Designing a Minibinder for a Helical Face on a Peptidase M14 Domain

Some protein surfaces ask a binder to do two things at once. The site discussed here lies mostly along a helix, with strand and loop residues nearby. It offers greasy side chains such as leucine, valine, alanine and proline, and among them sit a positively charged arginine and lysine. Greasy surface favors close, water-excluding contact, while the charged groups favor partners of opposite charge. A binder has to satisfy both within one small footprint.

The target is a Peptidase M14 domain-containing protein from Verrucomicrobiales, and the sequence used may be one domain of it. The binder is a 78-residue helical minibinder. All the structures here are computed models, and every reported change in binding comes from a computational interface score, not an experiment.

Target sequence: MEVHELIDACDVELQAMGAERELLCEVEGFPVYAYSLMREESERTVYLSSGIHGDEPAGPLALLELLKERVMAQSCSWYVCPVLNPTGLQAGSRENYQGLDLNRDYLNRRSPEVAAHAQWLEGKKCDFAISLHEDWESSGFYFYEINQIEDRPQRYLRMVKALAPTMVMEPESMIDDHEVREAGWIYHGCEPDEPKHWPEAIFLAAKGCPLSFTFETPSSLELQLRVKAHKAAVCAALRICI

Starting binder sequence: DDFDFLKDLDDDFLDAFIDVADEIFDKKGYPAIAIFLYIVANPDTLSDDEREELFAEFLSMLSPESRKKFLELFKKRR

Modelled complex:
Amino acid sequence: MEVHELIDACDVELQAMGAERELLCEVEGFPVYAYSLMREESERTVYLSSGIHGDEPAGPLALLELLKERVMAQSCSWYVCPVLNPTGLQAGSRENYQGLDLNRDYLNRRSPEVAAHAQWLEGKKCDFAISLHEDWESSGFYFYEINQIEDRPQRYLRMVKALAPTMVMEPESMIDDHEVREAGWIYHGCEPDEPKHWPEAIFLAAKGCPLSFTFETPSSLELQLRVKAHKAAVCAALRICI
Amino acid sequence: DDFDFLKDLDDDFLDAFIDVADEIFDKKGYPAIAIFLYIVANPDTLSDDEREELFAEFLSMLSPESRKKFLELFKKRR
Repeated sequence: MEVHELIDACDVELQAMGAERELLCEVEGFPVYAYSLMREESERTVYLSSGIHGDEPAGPLALLELLKERVMAQSCSWYVCPVLNPTGLQAGSRENYQGLDLNRDYLNRRSPEVAAHAQWLEGKKCDFAISLHEDWESSGFYFYEINQIEDRPQRYLRMVKALAPTMVMEPESMIDDHEVREAGWIYHGCEPDEPKHWPEAIFLAAKGCPLSFTFETPSSLELQLRVKAHKAAVCAALRICI
Repeated sequence: DDFDFLKDLDDDFLDAFIDVADEIFDKKGYPAIAIFLYIVANPDTLSDDEREELFAEFLSMLSPESRKKFLELFKKRR
């Protein structure tokens, strides 16, 4: 799917759900949109993002399928950023058109995408955040959990159940220089791994987001399996945390 | 044949099982529980021999107390 078509398809679904759209910036002819779907009677707000790395296309594709299936029609309010790095996605590149890793830029905000995105997030609060990623070095599914509230280790078992029909959890005991709590589960602190290069999830935690998951599918598997895994993980996380 | 019941377990059973997992198993049992969830989630992918071997591995990873509690859970399902 072409990147403009993906952006437009996500926009059609979000507009049909009544989401308010904001143009964060335009880079190399691609819009970067953010969406708010605020429900007056909802007690919870969920943040969902994908496409921060352009070599991780399963996230945005899974998000589009979740939109078409109206997963976001649940009784929550939502903030959604479907394609944070459209130039990277067009090129199949981790970095954006400037050669910058957007998921390292939330402290310094050198990129127009992150500068606008971080500004848009000011004053916005979410109870729960999900970001969709992939990893070329893994052979199974894994996730980061950043948790500033009550520890609920049964969440892991429900995630394992959700992924079991599609793929195994990553078996290595060390993933991306992090020791796992259980197979495929990195229970991460609220501090950045690199003090001057903040990822999105650390930025959200620093702003007070109490719970986030970063889902990682193995890039070496077929695209359709990776898309299916992200959908299962998002649905499971919503059932577990809402 | 002794393990045919594993193929009949469904999502509702797995949800109920997870709800009581911390009561039956300590946190050291999570790797074993993950094997069990894999077995039940893949009824058509595993051969009967593979399923039996994985189930035996699952049971061997449990303490004697956890194994007894797990097996008692299934007596009513037969």

In the starting model, two binder helices did most of the work. Helix 2 placed L14 against the target's K161, I18 against L157, R158 and K161, and the acids D15 and D19 near the basic residues. Helix 3 supplied Y30, I33, L37, Y38 and A41, which lay along the target's helix and the loop after it. This design was the first reference, and each candidate below was compared with the reference of its moment.

The first candidate carried K27→L, in the loop before helix 3, and I35→V, within helix 3. It ranked worse, so the reference stayed. K27 had sat near the target's R181, two positive charges side by side, and L27 instead rested against P153. Position 35 had no lasting contact with the target before or after. Removing a charge clash might have been expected to help, so the contacts do not explain this result.

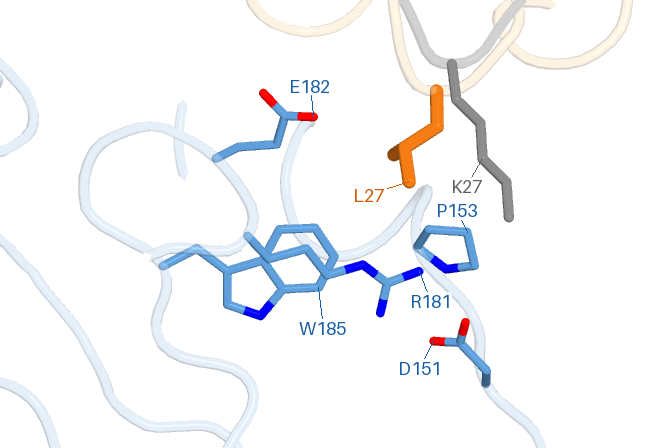
Close-up of K27→L, with the old side chain in gray, the new one in orange and target residues D151, P153, R181, E182 and W185 in blue. Throughout, dashed lines are the polar contacts of just the one model drawn; the description keeps to bonds found in a majority of the models.

The next candidate combined D19→E on helix 2 with A34→L on helix 3. Predicted binding was reduced, and the reference was kept. E19 held the salt bridge to the target's R158 and added a hydrogen bond from its own backbone to Q154. L34 reached Y156 and V160, where A34 had only grazed V160. On paper these are gains, so the contacts leave the drop unexplained, and the pairing hides which mutation was responsible.

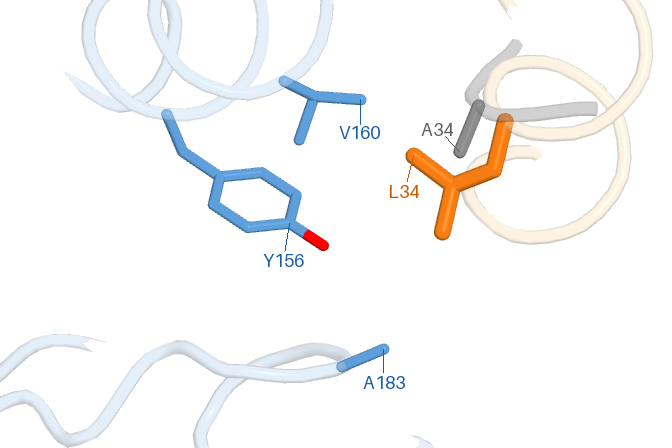
Close-up of A34→L, with target residues Y156, V160 and A183.

Two neighbors on helix 3 then changed together, L37→Y and Y38→L. This candidate was predicted to bind far worse, and the reference did not change. L37 had covered V160 and K161 on the target, while Y38 had rested on V168. The model gave no reliable placement for the new pair, so there are no new contacts to read. One possible reason is that the exchange put a bulky, partly polar ring where a compact greasy side chain had fitted.

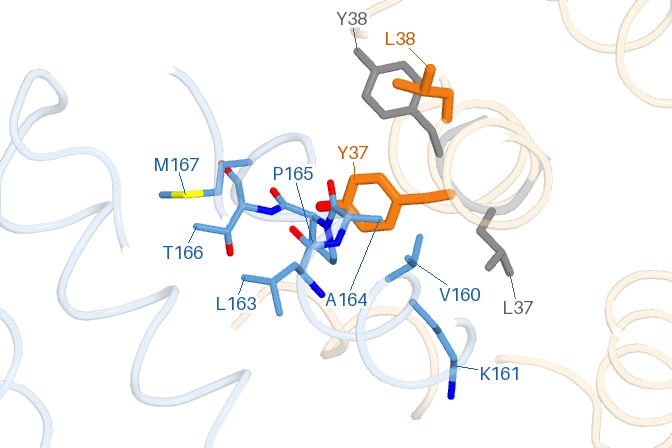
Close-up of L37→Y and Y38→L, with the variant laid onto the earlier design's pose and target residues V160, K161, L163, A164, P165, T166 and M167.

Another candidate paired L14→E on helix 2 with A41→V near the end of helix 3. It ranked worse than the reference, which stayed in place. E14 still lay against the target's K161 and formed a salt bridge with it, and V41 kept A41's contacts with A164 and P165. Elsewhere, the binder's P31 met E182 and its L37 met L157. Nothing visible was lost, so the contacts do not account for the result.

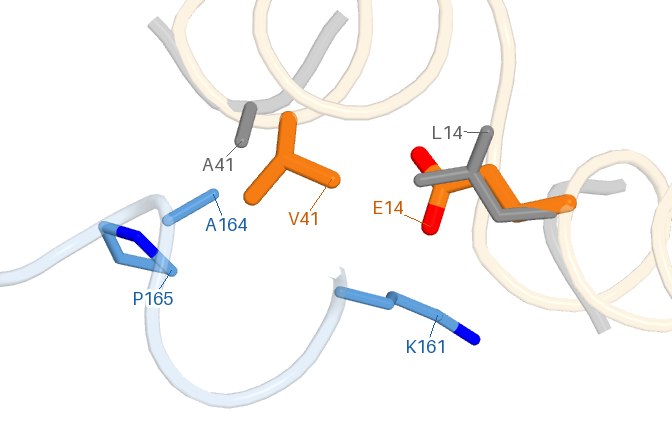
Close-up of L14→E and A41→V, with target residues K161, A164 and P165.

I18→V on helix 2 and A41→R on helix 3 were tested together next. Predicted binding was greatly reduced, and the reference carried on. I18 had touched L157, R158 and K161, and its backbone had hydrogen-bonded to Q154. A41 had sat against A164 and P165. No trustworthy pose came out for this candidate. A long, charged arginine may suit that small greasy spot poorly, but the mutations were not separated.

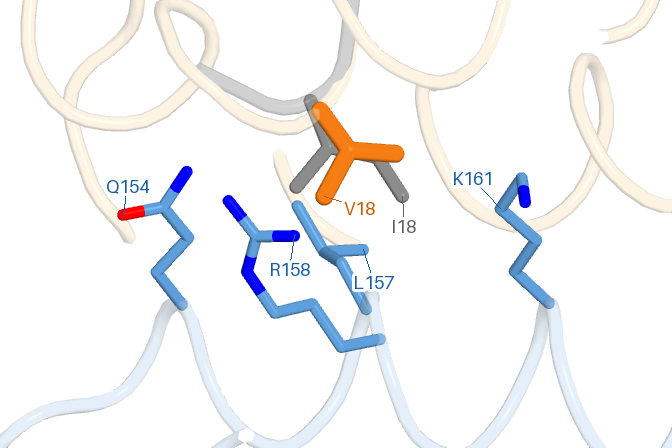
Close-up of I18→V, with target residues Q154, L157, R158 and K161.

K27→L was then tried on its own. The candidate ranked far worse, leaving the reference as it was. This time the loop mutation had no partner to share the blame. The lysine's only noted relationship with the target was its unfavorable closeness to R181, and the leucine variant had no dependable pose, so the contacts offer no reason for the loss.

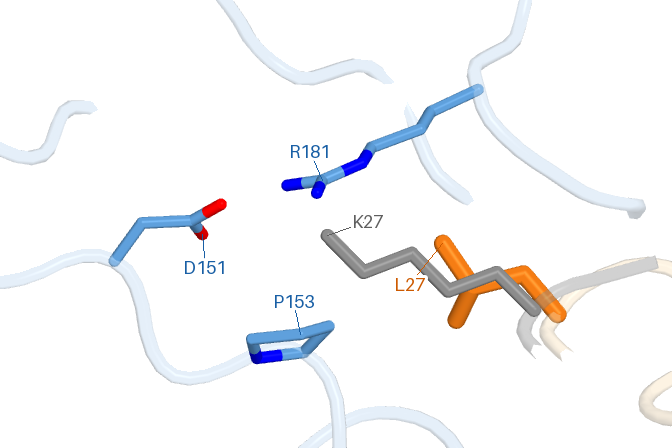
Close-up of K27→L as a single mutation, with target residues D151, P153 and R181.

The following candidate brought Y30→M, at the start of helix 3, together with A41→P, near its end. It was predicted to bind far worse, and the reference was retained. Y30 had covered P153, Y156, L157 and E182 on the target, a broad set of contacts for one side chain. The new pose was too uncertain to interpret. Proline tends to disrupt helices, which may have contributed, but so may the loss of the aromatic ring.

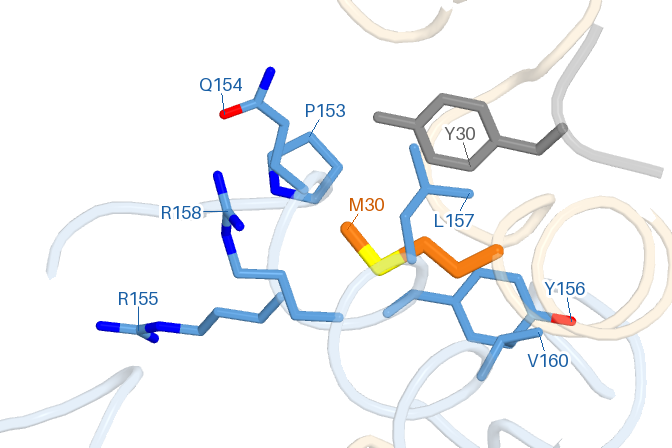
Close-up of Y30→M, with the variant laid onto the earlier design's pose and target residues P153, Q154, R155, Y156, L157, R158 and V160.

Position 30 changed again in a candidate with Y30→W and A41→Q. It ranked worse, and the reference held. W30 kept P153 and L157 but lost Y156 and E182. Q41 kept A164 and P165, added contact with K161, and used its side chain to hydrogen-bond to K161's backbone. The narrower reach at position 30 may have outweighed the extra contacts at 41, though the pair cannot settle it.

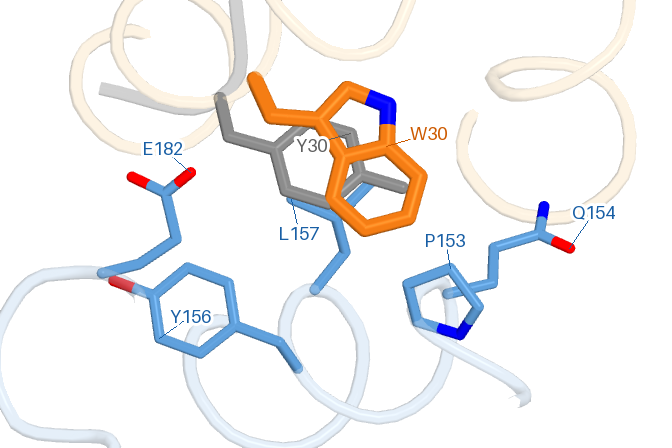
Close-up of Y30→W, with target residues P153, Q154, Y156, L157 and E182.

Next came K28→E, in the loop before helix 3, with P64→E on helix 5. This candidate was predicted to bind better and became the new reference. Neither position had a lasting contact with the target, before or after. The visible changes were nearby: Y30's side chain gained a hydrogen bond to P153's backbone, and K27 no longer crowded R181. Added negative charge may favor a target surface rich in basic residues, but the two mutations' shares are unknown.

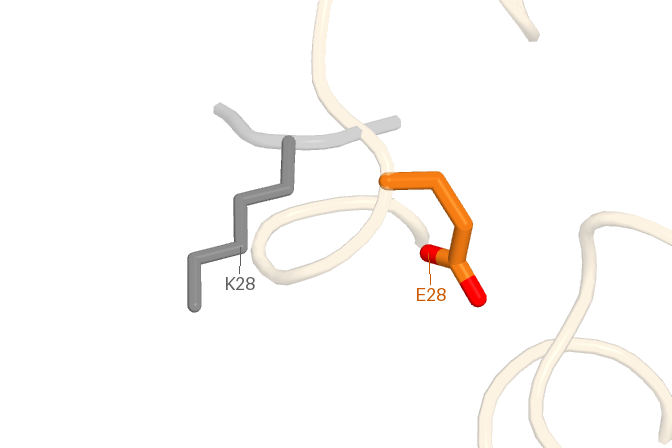
Close-up of K28→E, with the old binder laid onto the new pose and no target residue close enough to be drawn.

On that new reference, A34→V was tested alone on helix 3. Predicted binding improved, and this candidate became the reference in turn. A34 had only brushed the target's V160, whereas V34 settled against both Y156 and V160. The likely reason is simple: valine offers more greasy surface than alanine to a greasy part of the target.

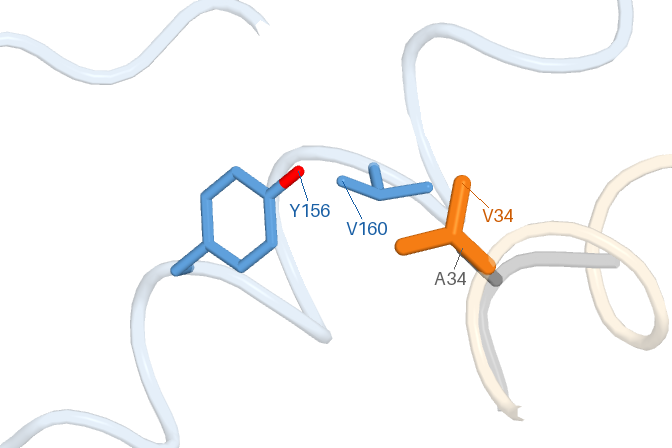
Close-up of A34→V, with target residues Y156 and V160.

K27→L returned in the updated background. It again ranked far worse, and the reference was unchanged. L27 made only light contact with P153, R181 and E182. Meanwhile, Y30 lost its hydrogen bond to P153's backbone, Y38 came away from V168, and D22 exchanged a hydrogen bond to Q154 for simple contact. The greasy side chain may have cost more around it than it gained.

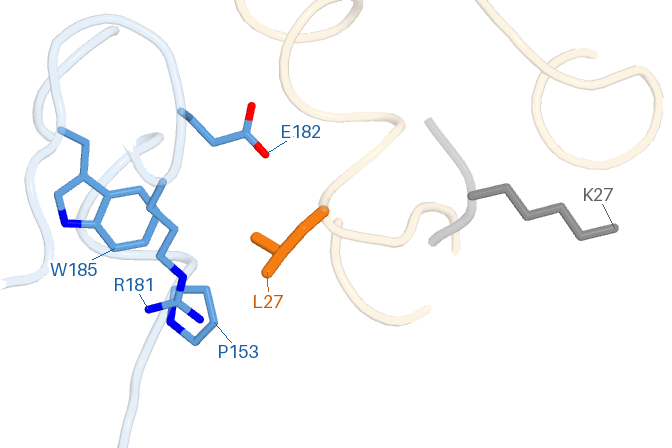
Close-up of K27→L in the updated background, with the old binder laid onto the new pose and target residues P153, R181, E182 and W185.

L14→Y, on helix 2, was the sole change in the candidate after that. Predicted binding fell sharply, so the reference stayed. L14 had rested on the target's K161, and the tyrosine variant gave no pose firm enough to show what replaced that contact. The larger, partly polar ring may simply not fit where leucine did.

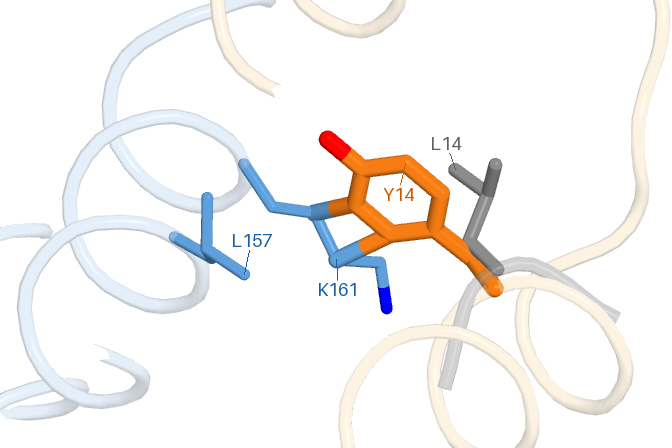
Close-up of L14→Y, with target residues L157 and K161.

Y38→V followed, also alone, on helix 3. It was predicted to bind far worse, and the reference remained. Y38 had lain against V168 in a target loop, and V38 made no lasting contact with the target at all. Valine is much smaller than tyrosine, so it probably could not fill the same space.

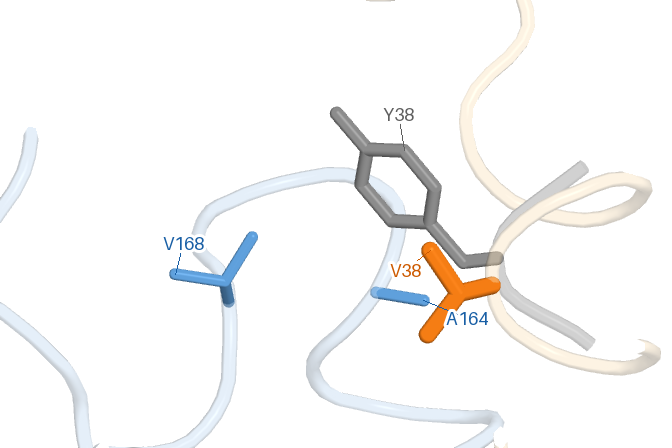
Close-up of Y38→V, with target residues A164 and V168.

At the start of helix 3, Y30→Q was tried by itself. The candidate ranked far worse and the reference was kept. Y30 had touched P153, Y156, L157 and E182 while its side chain hydrogen-bonded to P153's backbone. Q30 kept only a faint contact with E182, and D22's hydrogen bond to Q154 disappeared too. Glutamine is polar and has no ring, which probably explains the lost greasy contact.

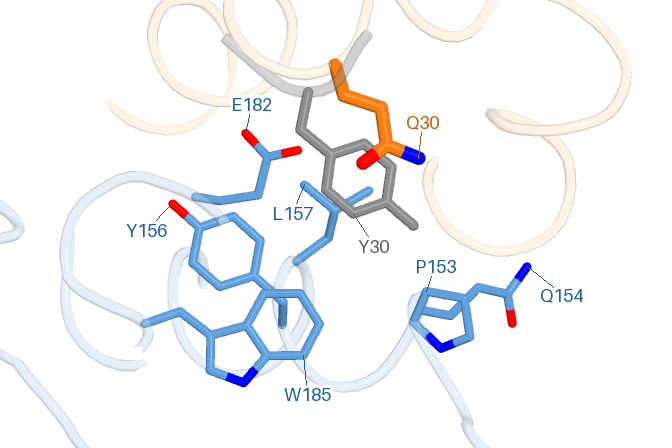
Close-up of Y30→Q, with target residues P153, Q154, Y156, L157, E182 and W185.

One more helix 3 pair was P31→A with I35→V. It ranked worse, and the reference was not replaced. Position 31 touched E182 lightly in both versions, and position 35 stayed clear of the target. D19's backbone gained a hydrogen bond to Q154, but D22's bond to Q154 and Y30's bond to P153's backbone were lost. Those losses may underlie the result, though neither mutation can be singled out.

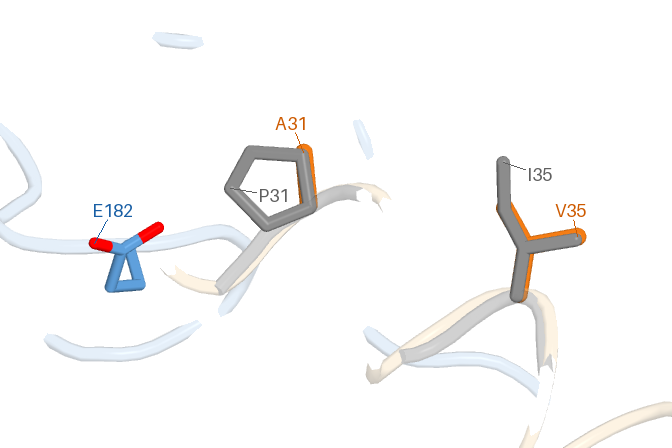
Close-up of P31→A and I35→V, with target residue E182.

The best design overall was therefore the starting binder with K28→E, P64→E and A34→V, and it was predicted to bind far better than the start.

Final binder sequence: DDFDFLKDLDDDFLDAFIDVADEIFDKEGYPAIVIFLYIVANPDTLSDDEREELFAEFLSMLSEESRKKFLELFKKRR

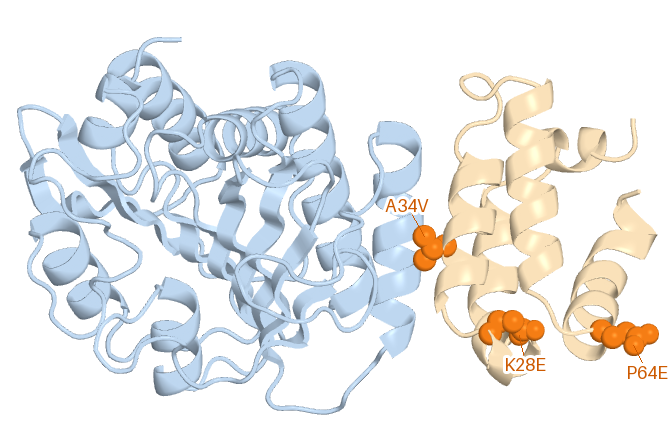
The whole final complex, with the target in pale blue, the binder in pale orange and the side chains that differ from the start as orange spheres.

What does this target want from a binder? The predictions favor a greasy core flanked by acids. At position 30, tyrosine stands out: glutamine alone was far worse, and the methionine and tryptophan pairs also lost ground. Position 38 favors tyrosine over valine, and position 14 favors leucine over tyrosine. Position 34 favors valine over alanine; leucine there was tested only alongside D19→E, so it remains an open question.

I18, I33 and L37 also supply greasy contact in the final model, but none was tested alone. At position 41, valine, arginine, proline and glutamine all appeared in losing pairs, so keeping the small alanine is the cautious choice. Around R158 and K161, the model uses D11, D15 and D19 as salt-bridge partners. That supports acids there, although no single swap tested them. N42's side chain, bonded to A164's backbone, also looks worth keeping.

The clearest thing to avoid is leucine at position 27, which was unfavorable in all three attempts, even though the contacts never fully showed why. The gain from K28→E and P64→E suggests that positions away from the interface deserve attention too, with credit still shared between them.